Scientist: The target is the periplasmic divalent cation tolerance protein CutA from Parvibaculaceae: MSDPDAIVFIYLTAPSQAEAERLAGAVIEAGQAACVNMLPGMKSMYMWQGALQSESEVAMLFKTTRQKCKAAMETIVRMHPYDTPAVTAFAACDVDPRFAAWVNAETQDKN

The starting binder is a nanobody, numbered sequentially along its chain: DVQLVESGGGLVQPGGSLRLSCAASESIFSKYLMAWYRQGPGEQRELVAVIFRSGFTIYADSVKGRFTISRDNAKNMVYLLMSNLRPEDTAVYYCNRDTTGPWGQGTQVTVSS

This is the structural model for those sequences.
Amino acid sequence: MSDPDAIVFIYLTAPSQAEAERLAGAVIEAGQAACVNMLPGMKSMYMWQGALQSESEVAMLFKTTRQKCKAAMETIVRMHPYDTPAVTAFAACDVDPRFAAWVNAETQDKN
Amino acid sequence: DVQLVESGGGLVQPGGSLRLSCAASESIFSKYLMAWYRQGPGEQRELVAVIFRSGFTIYADSVKGRFTISRDNAKNMVYLLMSNLRPEDTAVYYCNRDTTGPWGQGTQVTVSS
């Protein structure tokens, strides 16, 4: 059973600060997340087509609600510069009530 | 089907200025962010500037302070004012609302002494 007002995090990486900001603005202006943290200075390592890769990226953590999570992830995937973006969501096990209220308020339709 | 047409490119000396234009069919700019990208010879396409629906703007570090993105929603136009141009700004410039849509032919900017 999932609460539509429950707080959900969406984690992803972007190839540059400018691309991270483009994605952040697109999601937040659509009311699909209340805010995002962007953490530069990270490296991503992974195997790709049999070769080890090492890339500098920006980690991103959106804060939204379960109700808006699917729409936010769809926007992120559609607009992401990668063909296979690493986008995952996870639920908060607990949240300060004032923060939860704020996130819910900011993810209402504001057209 | 939305068509995006870039114009305003040309040959310019280092330190010079150009204004690029992006014309679109009606009613897309008020609903979407718009961005300028560029692709230099043998390079990958890179994001240069974004203007959001709200009017908020962001820039790649390489162009901050030199380039200004703007738009005129009534005319369905987006602009890129480029100042203090450098040889490394030489590229084909494209406008687009996301990376998945069709890219136009772009407009060539060449900065050479």

How does it sit?

Colleague: Every structure and outcome here is computed, not measured. The binder lies against a target helix, with L47 on A18, E19 and R22, I58 on A18, E21 and R22, and F52 on R22, G25 and E29. Binder L33, Y37 and V50 also meet R22. Binder R53 and S54 hydrogen-bond to target E29, and T99 to the backbone of target H80.

Scientist: Would L33K/F52L/R53W/I58A hurt binding? Three of the original residues surround target R22, and R53 holds E29.

Colleague: Yes, it's predicted to hurt, and no reliable pose emerges. Lysine may repel R22 while the smaller leucine and alanine cover less of the helix.

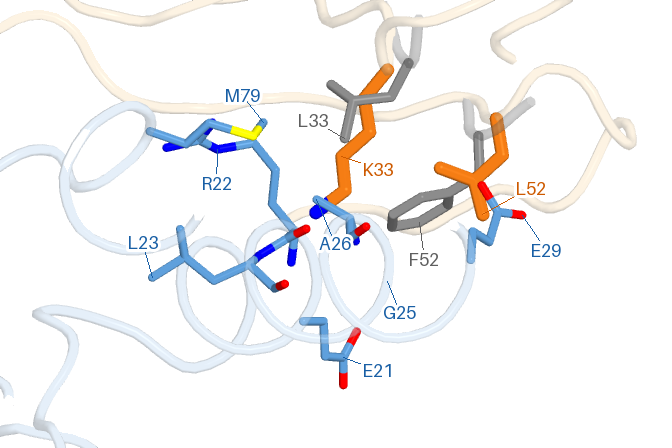
L33K/F52L overlaid on the parent's pose near target R22 and E29, with old side chains gray, new ones orange and target residues blue. Only one of the repeated predictions is pictured each time, with dashes for its possible hydrogen bonds; the description keeps to bonds found in a majority of the models.

Scientist: How would you characterise R53K/I58V? R53 meets target E29, and I58 touches A18, E21 and R22.

Colleague: Favourable: predicted binding improves, and this becomes the parent. K53 keeps the packing and backbone hydrogen bond to E29, while V58 keeps A18 and E21 but leaves R22. These contacts don't explain the gain.

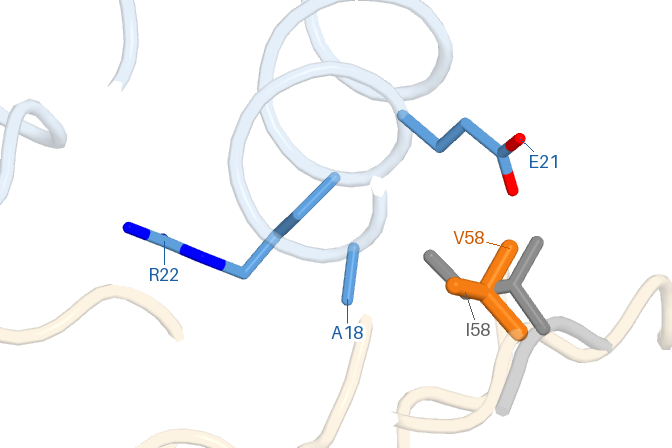
I58V beside target A18, E21 and R22.

Scientist: True or false: K53N/S54K/D98I/T99W changes binding very little. In this parent, K53 and S54 bond to target E29, D98 forms a salt bridge with R78, and T99 grazes R22, R78 and M79.

Colleague: False; predicted binding deteriorates sharply, with no dependable pose. Isoleucine cannot make the salt bridge, and tryptophan may crowd its neighbours.

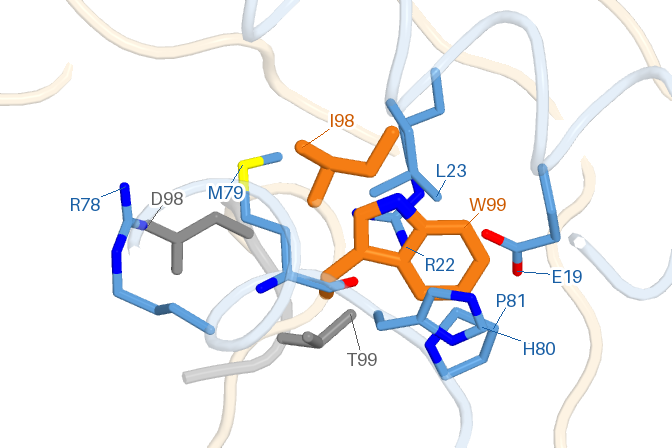
D98I/T99W overlaid on the parent's pose near target R78 and M79.

Scientist: Would V50H/F52Y/S54N/D98Y weaken binding? V50 and F52 rest on target R22, S54 bonds to E29, and D98 pairs with R78.

Colleague: Yes, it's predicted to hurt badly, and the placement becomes uncertain. Adding polar bulk along the helix while removing a charge pair is a plausible cause.

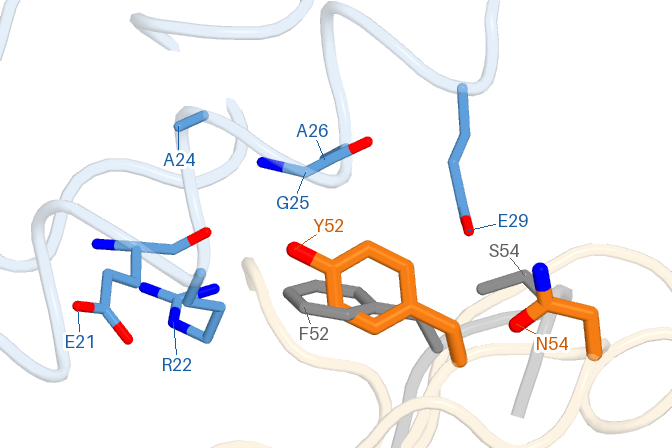
F52Y/S54N overlaid on the parent's pose near target G25 and E29.

Scientist: What is the effect of L33Y/F52H/S54K/T99G? L33 touches target R22, A26 and M79, F52 and S54 meet E29, and T99 makes only glancing contacts.

Colleague: Strongly unfavourable: modelled binding suffers, without a convincing pose. Tyrosine may be too large for leucine's space, and histidine too polar to stand in for phenylalanine.

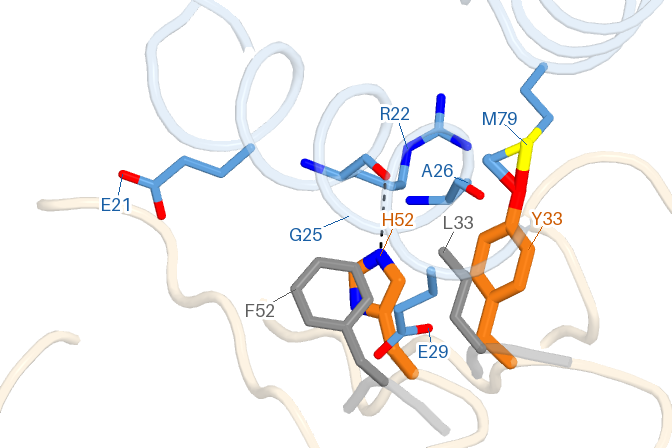
L33Y/F52H beside target R22, A26 and M79.

Scientist: True or false: L33M/Y59I makes little difference. L33 lies against target R22, A26 and M79, while Y59 brushes A18.

Colleague: True, by prediction, so the parent stays. M33 keeps all three contacts, suggesting that another flexible hydrophobic side chain fits. I59 has no lasting contact, but there is little to lose there.

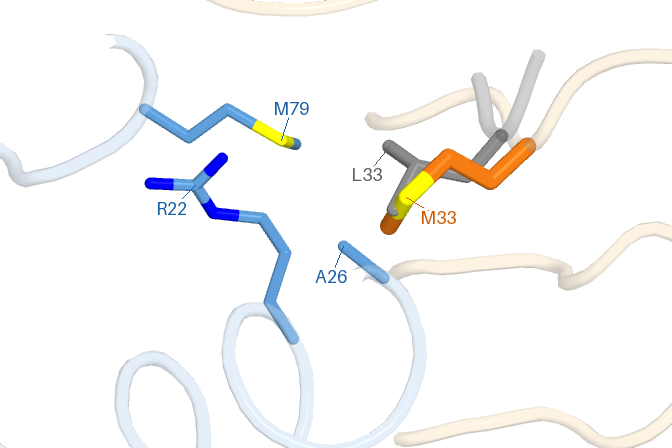
L33M beside target R22, A26 and M79.

Scientist: Would F52N/D98V hurt? F52 covers target R22, G25 and E29, and D98 pairs with R78.

Colleague: Yes, a large loss is predicted, with no settled pose. Glycine leaves an open patch on a helix, which a ring probably covers better than asparagine, and valine cannot pair with arginine. Either replacement could be responsible.

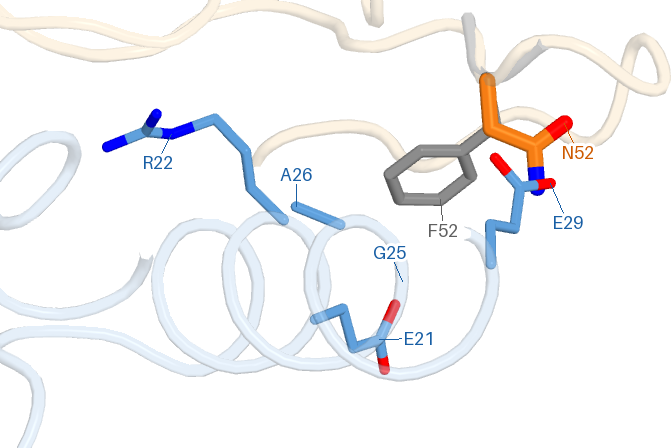
F52N overlaid on the parent's pose near target R22, G25 and E29.

Scientist: Characterise Y32I/T99K. Y32 has no stable contact, and T99 skims target R22, R78 and M79.

Colleague: Favourable: computed binding improves, and both replacements carry forward. K99 packs against target P81, perhaps because its longer chain reaches further along that loop. The gain comes even though binder L33 and Y37 lose their contacts with R22, and I32 may share the credit.

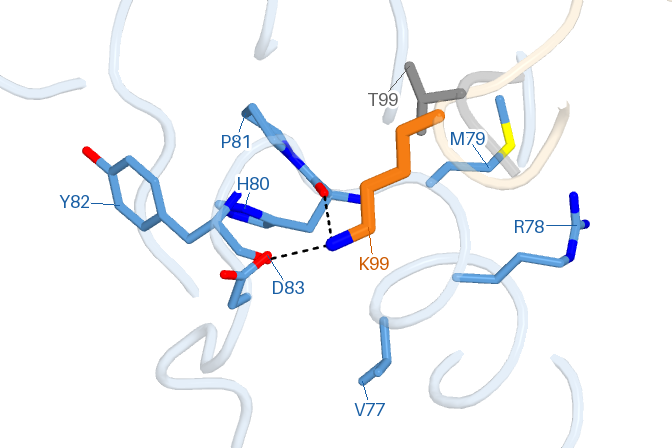
T99K beside target H80, P81 and Y82.

Scientist: True or false: K53N/V58K/D98F/K99F leaves binding much the same. K53 bonds to target E29, V58 touches A18 and E21, D98 meets R78 and M79, and K99 rests on P81.

Colleague: False; predicted binding falls steeply, and no pose is trustworthy. Two rings in place of charged residues probably suit the R78 region poorly, though the other replacements may contribute.

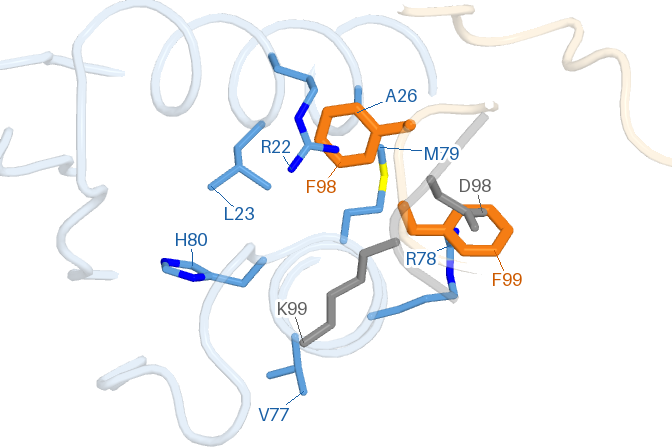
D98F/K99F overlaid on the parent's pose near target R78, M79 and H80.

Scientist: Would F29A/K31M/T57L/G101D hurt? None of these binder residues touches the target consistently.

Colleague: No, it's actually predicted to help, and this is the new parent. The new residues make no steady contact either. Elsewhere, binder I32 gains packing on target A30, and K53 loses its backbone bond to E29. The effect may be indirect, through loop shape.

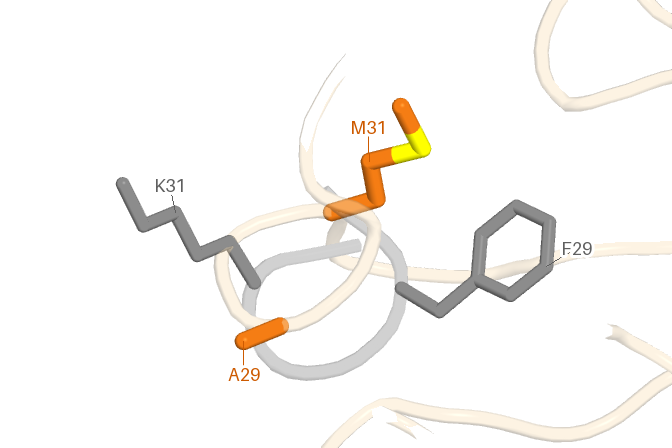
F29A/K31M on the binder, with no target residue close enough to draw.

Scientist: How does F52A/V58F/Y59L/D98N fare? F52 covers target R22, G25 and E29, V58 meets A18 and E21, Y59 grazes A18, and D98 pairs with R78.

Colleague: Very unfavourably: expected binding drops, with no clear placement. Losing the ring at 52 and the charge at 98 probably matters, and phenylalanine may overfill position 58.

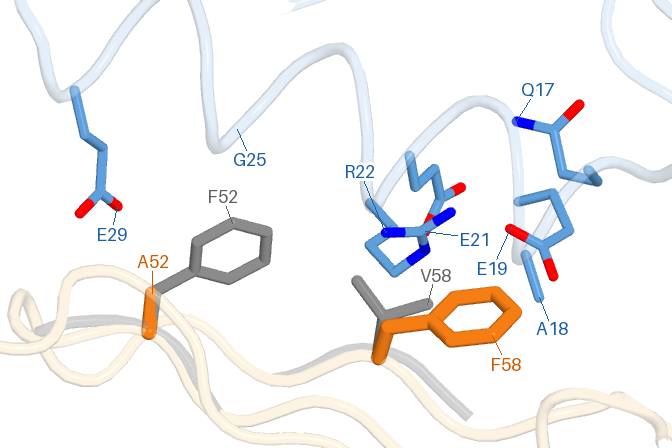
F52A/V58F overlaid on the parent's pose near target A18, R22 and G25.

Scientist: True or false: A29F/K53E/F56Y/K99T changes little. Binder A29 has no regular contact, K53 and F56 brush target E29, and K99 now hydrogen-bonds to the backbone of H80 and P81.

Colleague: False; modelled binding deteriorates greatly, and the pose is unresolved. Glutamate may repel target E29, and threonine probably lacks the reach to reproduce lysine's bonds.

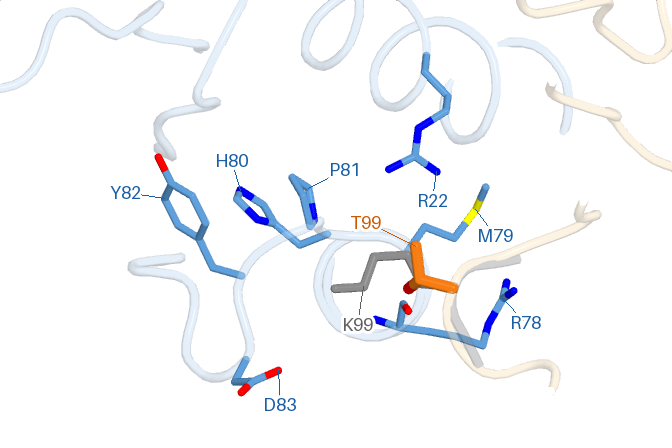
K99T overlaid on the parent's pose near target H80 and P81.

Scientist: Would F52E/K99D harm binding? F52 lies over target R22, G25 and E29, and K99 holds H80 and P81.

Colleague: Yes, severely, according to the prediction, which offers no firm pose. E52 would put an acid beside target E29, and aspartate cannot donate hydrogen bonds to backbone carbonyls as lysine's side chain can.

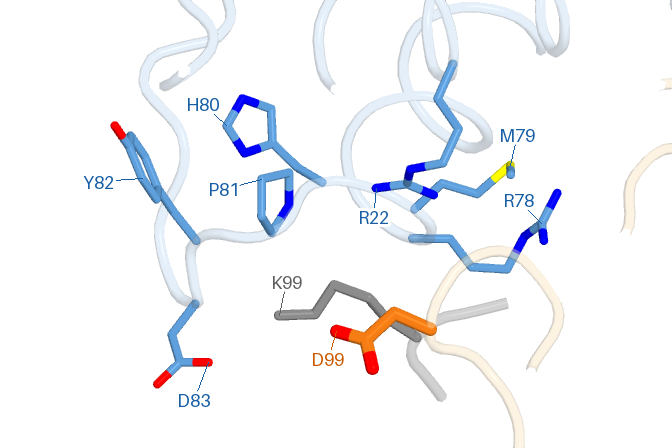
K99D overlaid on the parent's pose near target R78, H80 and P81.

Scientist: Characterise I32R/F56Y/V58I/K99R. I32 touches target A26 and A30, F56 grazes E29, V58 meets A18 and E21, and K99 bonds to H80 and P81.

Colleague: Highly unfavourable: predicted binding suffers, with no reliable placement. Three replacements look conservative, but arginine at 32 brings charge to a hydrophobic patch, and at 99 its broader tip may fit poorly.

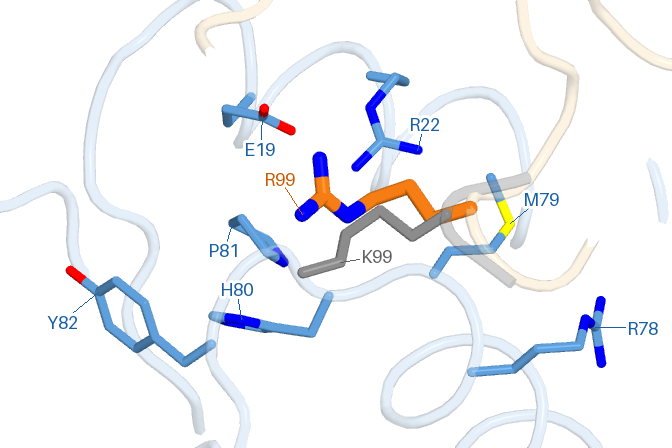
K99R beside target H80, P81 and Y82.

Scientist: True or false: M31K/I32R hardly matters. M31 has no steady partner, and I32 sits on target A26 and A30.

Colleague: False; computed binding deteriorates. R32 keeps A30 and bonds to the backbone of target E29, but loses A26. The new bond apparently doesn't repay the lost packing, though K31 may also contribute.

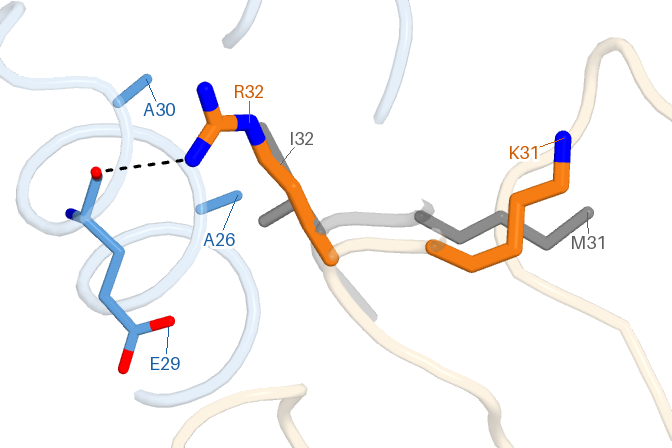
M31K/I32R near target A26, E29 and A30.

Scientist: Would F56Y/V58P hurt? F56 skims target E29, and V58 rests on A18 and E21.

Colleague: Yes, it's predicted to. Y56 gains packing and a hydrogen bond with target E21, but P58 touches only E21. Losing A18, or distorting the binder's strand with proline, may outweigh that gain.

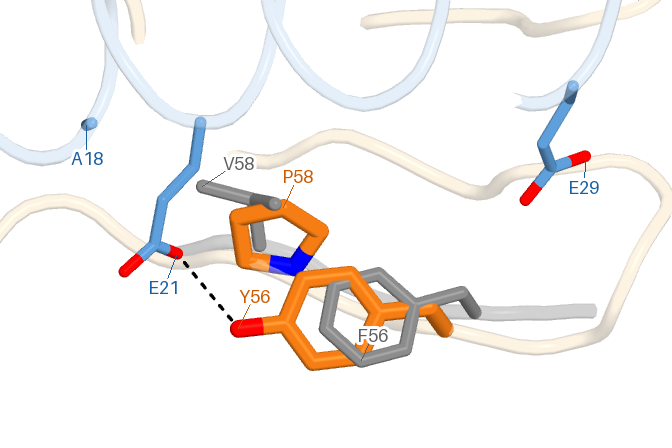
F56Y/V58P beside target A18, E21 and E29.

Scientist: What does S54K/V58K/Y59I/T100G do? S54 bonds to target E29, V58 touches A18 and E21, Y59 brushes A18, and T100 leans on R78.

Colleague: Predicted binding suffers heavily. K54 still bonds to E29, and binder L33 and Y37 regain R22, with Y37 also bonding to E19. However, K58 loses target A18, G100 loses R78, and I32 loses A30. Extra hydrogen bonds seem a poor exchange for that packing.

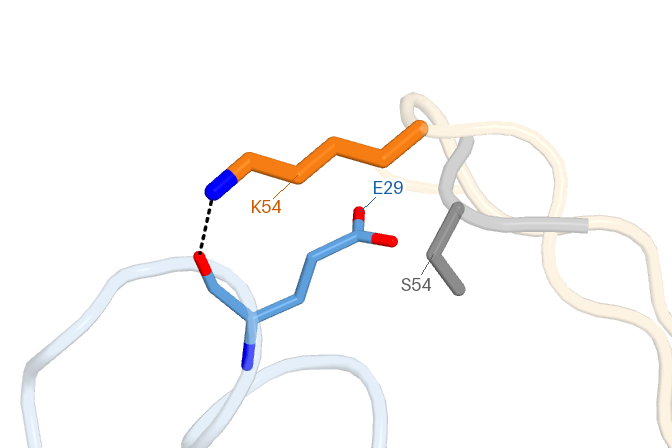
S54K beside target E29.

Scientist: True or false: I32N/K99D changes binding very little. I32 covers target A26 and A30, and K99 holds H80 and P81.

Colleague: False; predicted binding weakens. D99 switches to packing and a salt bridge with target R78, N32 has no stable contact, and binder L33 loses M79. The new charge pair probably cannot cover those losses.

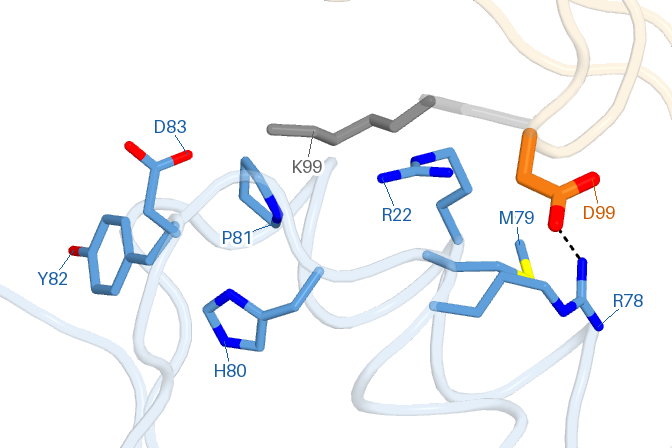
K99D beside target R78, H80 and P81.

Scientist: Which design comes out best?

Colleague: The one combining R53K/I58V, Y32I/T99K and F29A/K31M/T57L/G101D: DVQLVESGGGLVQPGGSLRLSCAASESIASMILMAWYRQGPGEQRELVAVIFKSGFLVYADSVKGRFTISRDNAKNMVYLLMSNLRPEDTAVYYCNRDKTDPWGQGTQVTVSS

It is predicted to bind far better than the start, with moderate confidence in its interface.

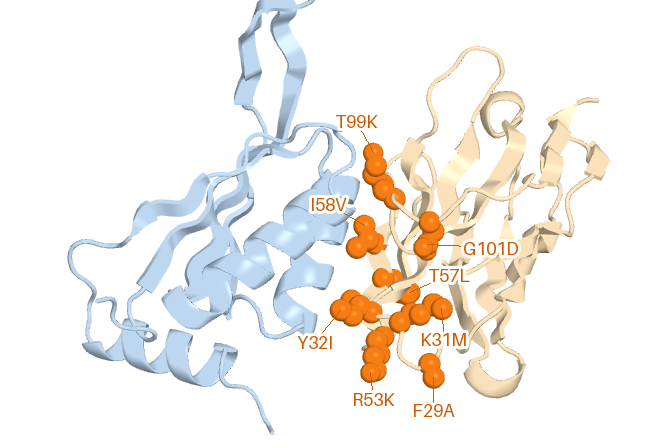
The final complex, with the target pale blue, the binder pale orange and side chains that differ from the start as orange spheres.

Scientist: What does this target want from a binder?

Colleague: The predictions favour hydrophobic cover along its helix: binder I32 on A26 and A30, L47 and V50 on R22, F52 over G25, and a compact V58 on A18 and E21. Position 33 takes leucine or methionine against target M79. Polar contacts complete the interface, with a small S54 bonding to target E29, an acidic D98 and neighbouring T100 meeting R78, and a long K99 reaching the backbone of H80 and P81.

They disfavour replacing F52, S54 or D98, putting polar residues at 32, or placing acids near target E29 or at binder position 99. Every mutant combines replacements, so these individual preferences are inferences, but new hydrogen bonds or salt bridges repeatedly fail to compensate for lost packing.